The target is a carrier domain-containing protein from an unclassified Pseudonocardia, and the sequence shown may be just one domain of it. The binding site combines helices and loops. It offers a hydrophobic patch around a phenylalanine, bordered by polar and charged residues.

Target sequence: MATHAFPEAEAAIIALILDNNPELTTVDPGEDLIESRLIDSLQFVEVLAIIEDAIGHEVDVSRLTVNDFRSLDAIARTFFTNDVGASA

The binder is a nanobody of 120 residues, numbered sequentially rather than by an antibody scheme.

Starting sequence: QVQLQESGGGLVQAGGSLRLSCAASGSSISDYDIGWYRQAPGKQRELVAHSFGAKYALYADSVKGRFTISRDNAKNTVYLQMNSLKPEDTAVYYCNAVPESRTRSTEPYWGQGTQVTVSS

Predicted starting complex, target first:
Amino acid sequence: MATHAFPEAEAAIIALILDNNPELTTVDPGEDLIESRLIDSLQFVEVLAIIEDAIGHEVDVSRLTVNDFRSLDAIARTFFTNDVGASA
Amino acid sequence: QVQLQESGGGLVQAGGSLRLSCAASGSSISDYDIGWYRQAPGKQRELVAHSFGAKYALYADSVKGRFTISRDNAKNTVYLQMNSLKPEDTAVYYCNAVPESRTRSTEPYWGQGTQVTVSS
């Protein structure tokens, strides 16, 4: 059984960001989500939920760094790229 | 409308510890995401730690496991506990506060900074 966990997770994260920032039409994959304030405390929790649903287990935030979560590219590298075959 | 004042900086030997304070007035810190940044001479300011409300915090790779952000709502103060300090941690440290609200047009509030110097 194969799933496309990252493409679906990425799309859901992008939709969340765009819904909460109506002036935007796209999200640059390299843009700093934290310093640009594209995500806030509630959205951080919602992004975690999207990731956990896609990877099938809980995320231990205490093991993450800022760079693991800072952009869409960082999220992809941290949660999906190291296990590309399983996610694709 | 929040005012921030850092304190607790100073000179410490490598391997030592410091606790920085970011005292807030004018508003409750419970309404803000709090960040700690640092800037060494001739370098760009870098994010050291960021709290998402009271529940989650993320740290820069270079400080993970050594630095801890915490809050004391009764004192309206945020702390940065810095352990196992290294000479490369030498910098001016700033706290900032960003409202948890969805408004991106609100500029972050910044403190004036506190100098941390770690001797080898």
């Amino acid at each position: 059984m194969a799933t496309h966990a990252f493409p679906e997770a990425e799309a859901a994260i992008i939709a969340l960001i765009l819904d909460n920032n109506p002036e935007l039409t796209t999200v640059d994959p390299g843009e700093d989500l934290i310093e640009s304030r594209l995500i806030d405390s509630l959205q951080f929790v919602e992004v975690l939920a999207i990731i956990e649903d896609a990877i099938g287990h809980e995320v231990d935030v205490s093991r993450l760094t800022v760079n693991d979560f800072r952009s869409l590219d960082a999220i992809a590298r941290t949660f999906f790229t190291n296990d590309v075959g399983a996610s694709a | 409308q929040v005012q921030l004042q850092e304190s607790g900086g100073g000179l410490v030997q490598a391997g030592g510890s410091l606790r920085l304070s970011c005292a807030a007035s004018g508003s409750s810190i419970s309404d803000y995401d709090i960040g700690w940044y640092r800037q060494a001479p001739g370098k760009q300011r870098e994010l050291v730690a960021h709290s998402f409300g009271a529940k989650y915090a993320l740290y820069a790779d270079s400080v993970k496991g050594r630095f801890t952000i915490s809050r004391d709502n009764a004192k309206n103060t945020v702390y940065l506990q810095m352990n196992s300090l290294k000479p490369e941690d030498t910098a001016v440290y700033y706290c900032n506060a960003v409202p948890e609200s969805r408004t991106r047009s609100t500029e972050p509030y910044w403190g004036q900074g506190t100098q941390v110097t770690v001797s080898s």

All structures and binding effects described here are computed predictions, and none has been measured.

In the starting model, the binder's CDR2 residues Phe52, Tyr56 and Leu58 surround target Phe44. Framework residues Asp61 and Lys64 meet the target near Thr65, while CDR3 runs past target Arg37, Asp40 and Ser41. Each variant is made from the running best, initially the starting design, and compared with it.

## Variant 1: F52L/L58Y

F52L/L58Y, a pair of CDR2 substitutions, is predicted to bind far worse. Binder Phe52 normally rests against target Ile34, Asp40, Ser41 and Phe44, and Leu58 against Phe44, Leu64, Thr65, Val66 and Phe69. The variant cannot be placed reliably on the target. Removing one ring and adding another may spoil the fit, but neither change can be blamed individually.

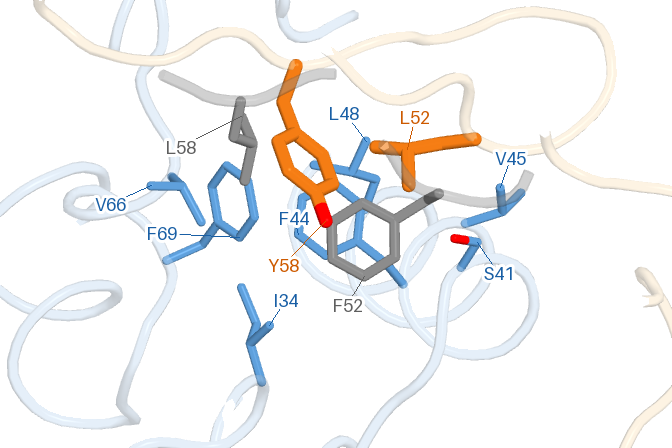
F52L/L58Y near target Ile34, Phe44 and Val66, with old side chains gray, new ones orange and target residues blue. Throughout, dashed lines are the polar contacts of just the one model drawn; the text goes by what most predictions agree on, which may be fewer bonds.

## Variant 2: D33L/L58Y

With D33L/L58Y, predicted binding is again much weaker, and the binding position is uncertain. Leucine cannot make the side-chain hydrogen bond that CDR1 Asp33 forms with target Ser41. The shared L58Y suggests that tyrosine is too bulky there, although it has not been tested alone.

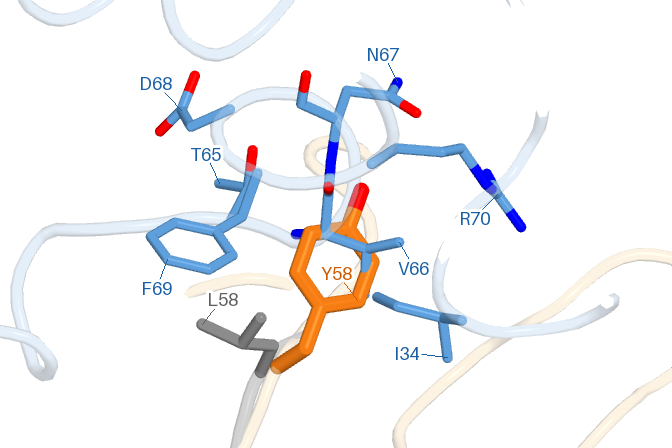
L58Y laid onto the earlier design's pose, near target Ile34, Val66 and Phe69.

## Variant 3: Y56T

Y56T is predicted to be harmful. The binder's Tyr56 spans target Phe44, Val45, Leu48 and Val61, whereas threonine reaches only Phe44. The shorter side chain probably leaves much of this hydrophobic surface uncovered.

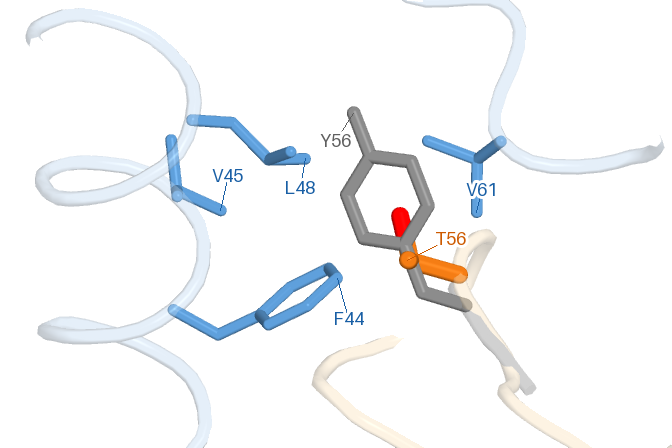
Y56T beside target Phe44, Val45, Leu48 and Val61.

## Variant 4: S101G/T103G

The CDR3 variant S101G/T103G is predicted to bind better and becomes the running best. Neither original residue has a lasting contact with the target. Now the backbone of Gly101 hydrogen-bonds to target Asp40, and Gly103 grazes Asn21 and Arg37. Glycine permits backbone angles that other residues disfavor, which may let the loop settle closer. The credit belongs to the pair.

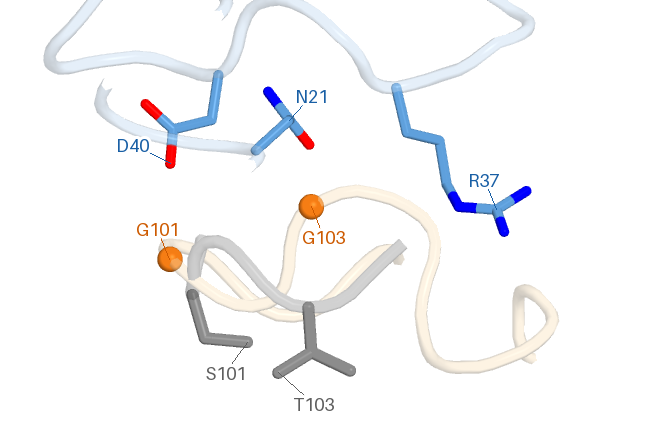
S101G/T103G near target Asn21, Arg37 and Asp40, with the old binder laid onto the new pose.

## Variant 5: L58R/G101N

Predicted binding is far weaker for L58R/G101N, which yields no dependable model of the complex. Arginine brings a charge to where binder Leu58 meets the target's hydrophobic patch, and asparagine may restrict the backbone that bonds to target Asp40. Either could be responsible.

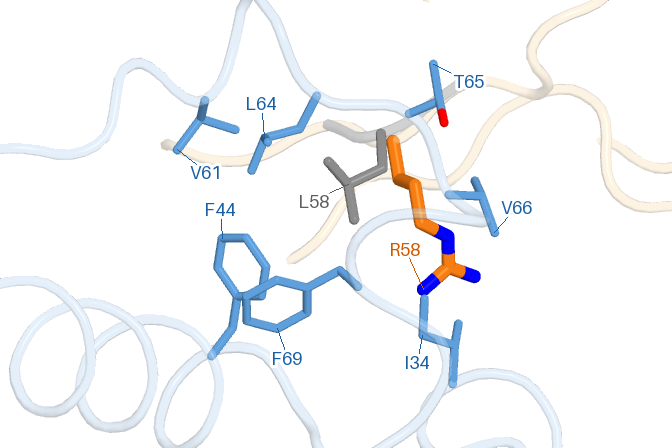
L58R laid onto the earlier design's pose, near target Phe44, Leu64, Val66 and Phe69.

## Variant 6: F52M/E100Q

F52M/E100Q is predicted to bind worse. Methionine keeps Phe52's contacts with target Ser41 and Phe44 but loses Ile34, Ile39 and Asp40. In CDR3, Glu100's hydrogen bond to target Ser41 gives way to a faint contact with Asp40 and Ser41. Binder His50 also loses target Ile34, and Leu58 loses Leu64 and Thr65. The broad ring may help seat CDR2, though the substitutions cannot be separated.

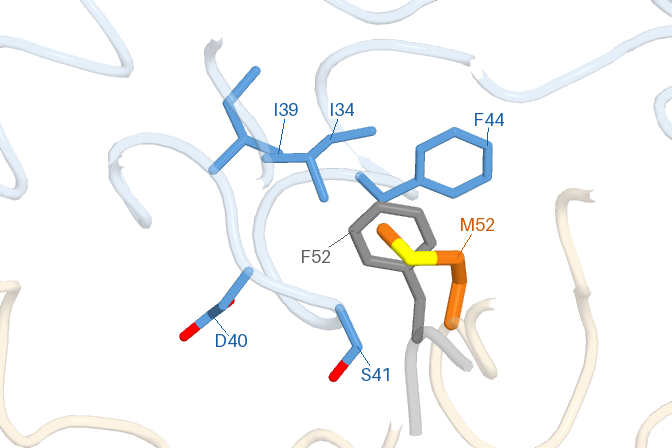
F52M among target Ile34, Ile39, Asp40, Ser41 and Phe44.

## Variant 7: S105G/T106S

S105G/T106S, in CDR3, is predicted to be harmless but brings no gain, so it is not kept. Position 105 makes no persistent target contact before or after. Position 106 retains its hydrogen bond to target Arg37, as one would expect of a bond made by the binder's backbone.

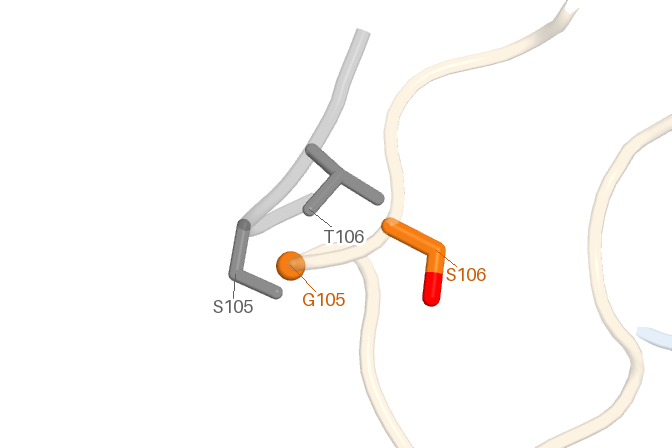
S105G/T106S, with no target residue close enough to be drawn.

## Variant 8: Y56M

Y56M is predicted to be very harmful, and the binder no longer has a well-defined position. Methionine is hydrophobic but narrow and flexible. Hydrophobicity alone apparently cannot replace the flat ring lying across target Phe44, Val45, Leu48 and Val61.

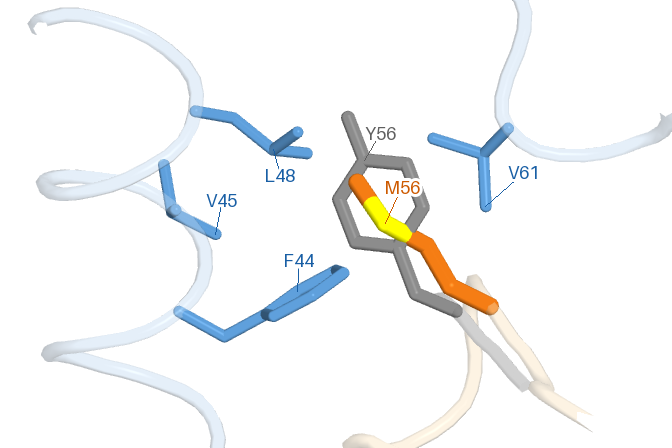
Y56M near target Phe44, Val45, Leu48 and Val61.

## Variant 9: S105K

S105K leaves predicted binding about the same and is not carried forward. Like the serine, the lysine forms no stable contact with the target, so its charge seems to find no partner in this version of CDR3.

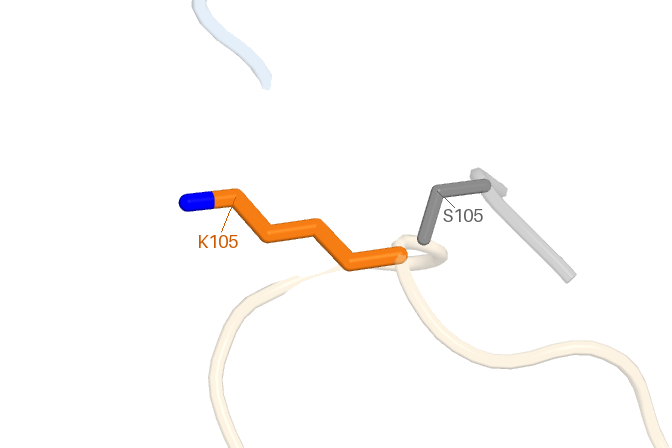
S105K, with no target residue near enough to appear.

## Variant 10: Y56D/G103Y

Y56D/G103Y is predicted to bind much worse, with no trustworthy placement. Aspartate puts a short, charged group where binder Tyr56 covers hydrophobic residues. Tyrosine at 103 might also crowd the loop near target Asn21 and Arg37, but the earlier results at 56 make that position a plausible cause by itself.

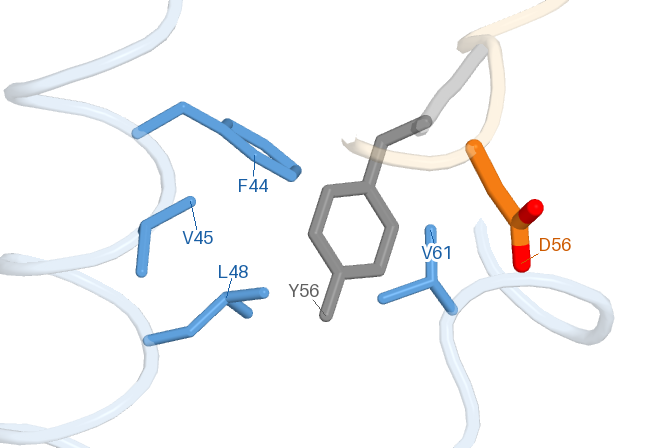
Y56D laid onto the earlier design's pose, near target Phe44, Val45, Leu48 and Val61.

## Variant 11: Y56I/Y59T

For Y56I/Y59T, predicted binding is weaker. Of Tyr56's partners, isoleucine keeps only target Phe44, while its CDR2 neighbor Thr59 preserves the backbone-to-backbone hydrogen bond with target Val66.

Other contacts shift. Binder Leu47 gains target Arg70, Leu58 trades Leu64 for Val61, and the Asp61 backbone bonds to Asn67. Binder Lys64 loses its bond to target Ser62, and Arg104 its salt bridge with Glu31. The new contacts apparently do not make up for the losses.

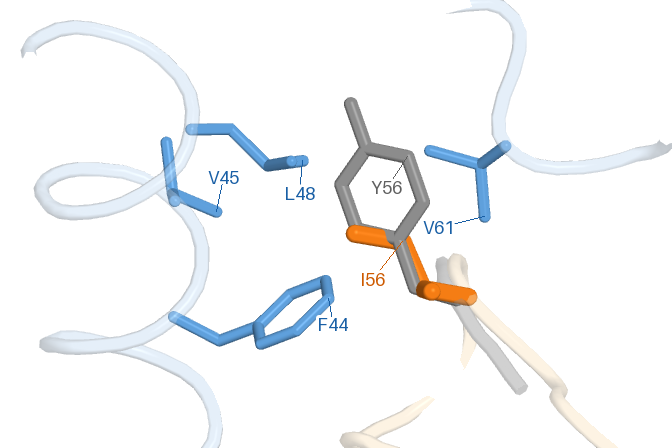
Y56I beside target Phe44, Val45, Leu48 and Val61.

## Variant 12: F52L/Y56L

F52L/Y56L is predicted to be strongly harmful. Both binder rings flanking target Phe44 are gone, and the modelled complex is unreliable. Leucines probably cover too little of the surface running from target Ile39 to Leu48 and Val61.

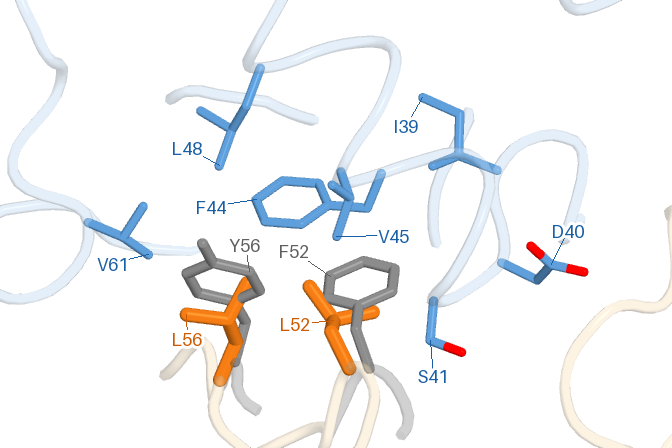
F52L/Y56L near target Ile39, Ser41, Phe44, Leu48 and Val61.

## Variant 13: D33Q/L58E

The variant D33Q/L58E is predicted to bind far worse, and its position on the target is unresolved. Glutamine may disturb the hydrogen bond from binder Asp33 to the target's Ser41 backbone. Glutamate would place a charge against target Phe44, Val66 and Phe69, where shedding water is costly. Their separate effects are unknown.

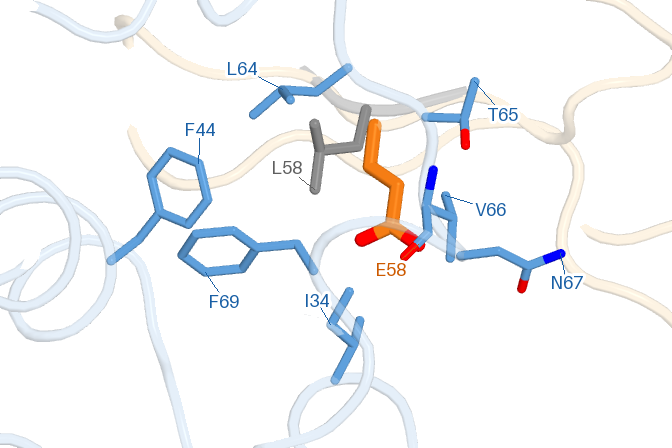
L58E laid onto the earlier design's pose, near target Phe44, Val66 and Phe69.

## Variant 14: Y56L/E107D

Predicted binding is much weaker with Y56L/E107D, and no convincing arrangement emerges. CDR3 Glu107 only brushes target Arg37, and aspartate keeps its charge. Losing Tyr56's broad hydrophobic contact is the likelier cause, though this pair does not isolate it.

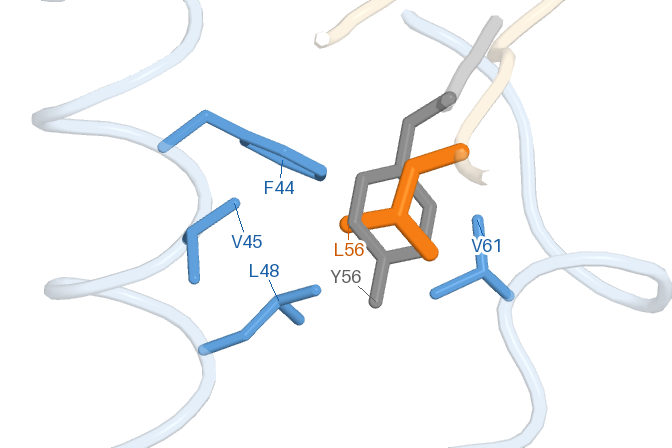
Y56L near target Phe44, Val45, Leu48 and Val61.

## Variant 15: Y56I

On its own, Y56I is predicted to bind far worse. Isoleucine again reaches only target Phe44. Binder Leu58 also loses target Leu64, and the Arg104 backbone loses its bond to Arg37, suggesting that the ring steadies the wider interface. The contacts do not explain why the penalty exceeds that of Y56T or Y56I/Y59T.

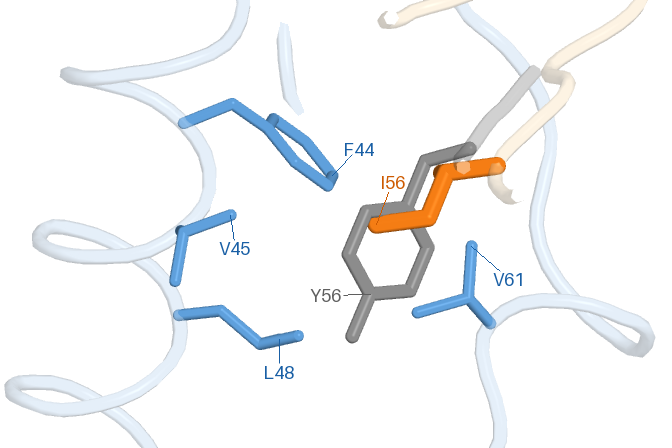
Y56I with target Phe44, Val45, Leu48 and Val61.

## Variant 16: E100I

E100I is predicted to be helpful and joins the glycines in the running best. Binder Glu100 hydrogen-bonds to target Ser41, whereas isoleucine nestles against Leu42. An exposed hydrogen bond competes with water and may be worth less than this hydrophobic contact. Removing a negative charge near target Asp40 could also help. The gain comes even though binder Asp33 now lies close to the like-charged Asp40.

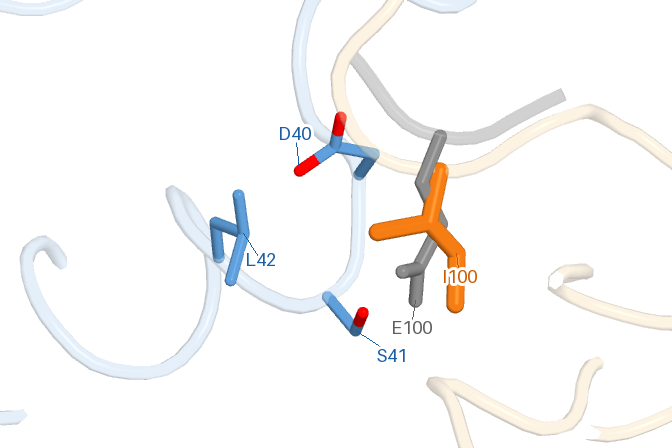
E100I beside target Asp40, Ser41 and Leu42.

## Variant 17: V98I/R104N

With V98I/R104N in CDR3, predicted binding is essentially unchanged, and the running best stays. Ile98 touches target Arg37 as valine does. Asn104 gives up arginine's salt bridge with target Glu31 but keeps the backbone hydrogen bonds to Asn21 and Arg37 and the contacts with Arg37 and Leu38. The salt bridge therefore seems dispensable, unless V98I offsets its loss.

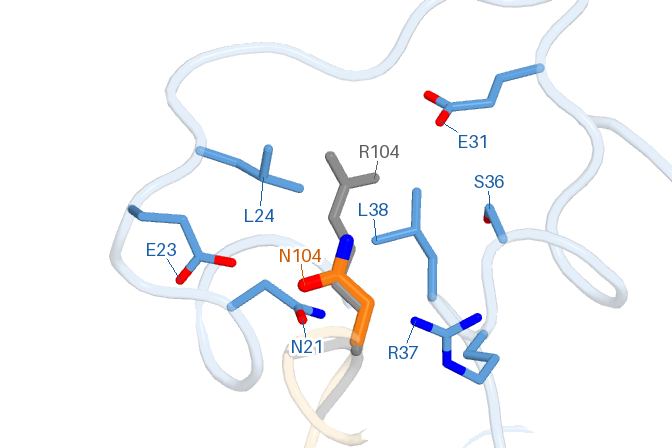
R104N near target Asn21, Glu31, Arg37 and Leu38.

## Variant 18: Y56F/I100L

Y56F/I100L is predicted to bind worse. Phenylalanine retains the contacts Tyr56 has at this stage, with target Phe44, Leu48 and Val61, but Leu100 lies against Asp40 instead of Leu42. Binder Leu58 loses target Phe44, while Arg104 gains Leu24. Leucine's different branching may forfeit a useful hydrophobic contact, though the missing tyrosine hydroxyl could also matter.

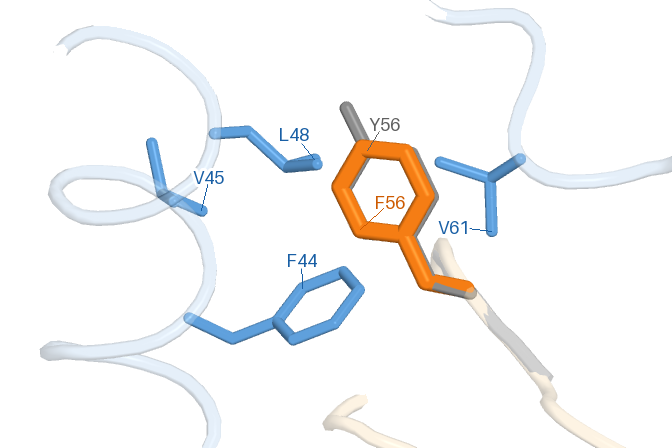
Y56F beside target Phe44, Val45, Leu48 and Val61.

## Variant 19: R102G/S105K

Predicted binding is stronger for R102G/S105K, which becomes the running best. Binder Arg102, salt-bridged to target Asp40 at the start, by now only skims it, as does the glycine. Lys105 gains a contact with target Glu23. Binder Arg104 exchanges its packing against target Arg37 for Leu24, Leu47 loses Glu35, and Asp61 loses its bond to Asn67.

S105K alone made no difference in an earlier background. The extra glycine may let the loop bring lysine toward the target, but neither substitution is isolated here.

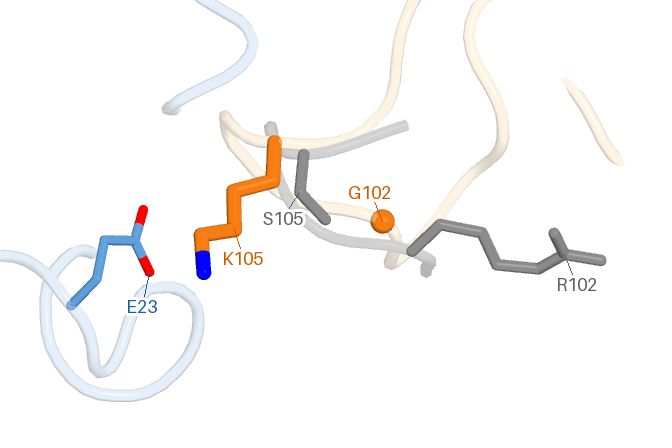
R102G/S105K, shown with target Glu23.

## What this target wants from a binder

The overall best design carries E100I/S101G/R102G/T103G/S105K, all in CDR3. It is predicted to bind far better than the starting design, and its interface is modelled with confidence.

Final sequence: QVQLQESGGGLVQAGGSLRLSCAASGSSISDYDIGWYRQAPGKQRELVAHSFGAKYALYADSVKGRFTISRDNAKNTVYLQMNSLKPEDTAVYYCNAVPIGGGRKTEPYWGQGTQVTVSS

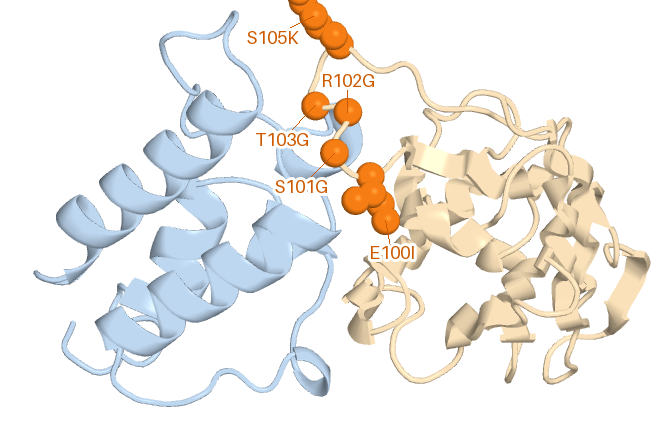
The final complex, with the target pale blue, the binder pale orange and side chains that differ from the start shown as orange spheres.

The predictions favor keeping the binder's CDR2 hydrophobic core: Phe52 against target Ile34, Ile39 and Phe44, Tyr56 across Phe44, Leu48 and Val61, and Leu58 against Leu64, Val66 and Phe69. The evidence is clearest for Tyr56, since positions 52 and 58 change only alongside other substitutions. Polar contacts surround this core, from binder Asp33 to target Ser41, the Tyr59 backbone to Val66, Asp61 to Thr65, and Lys64 to the Ser62 and Leu64 backbones.

In CDR3, the predictions favor isoleucine at 100 against target Leu42, followed by glycines at 101 to 103, with Lys105 near target Glu23 in that setting. Backbone hydrogen bonds from binder positions 101, 104 and 106 hold the loop to target Asp40, Asn21 and Arg37, and the side chains at 104 and 106 appear to tolerate some change.

The predictions disfavor non-aromatic residues at 52 and 56, and charged or bulky residues at 58. Even conservative swaps, such as Y56F with I100L, deserve caution, because this surface appears to reward shape as well as hydrophobicity.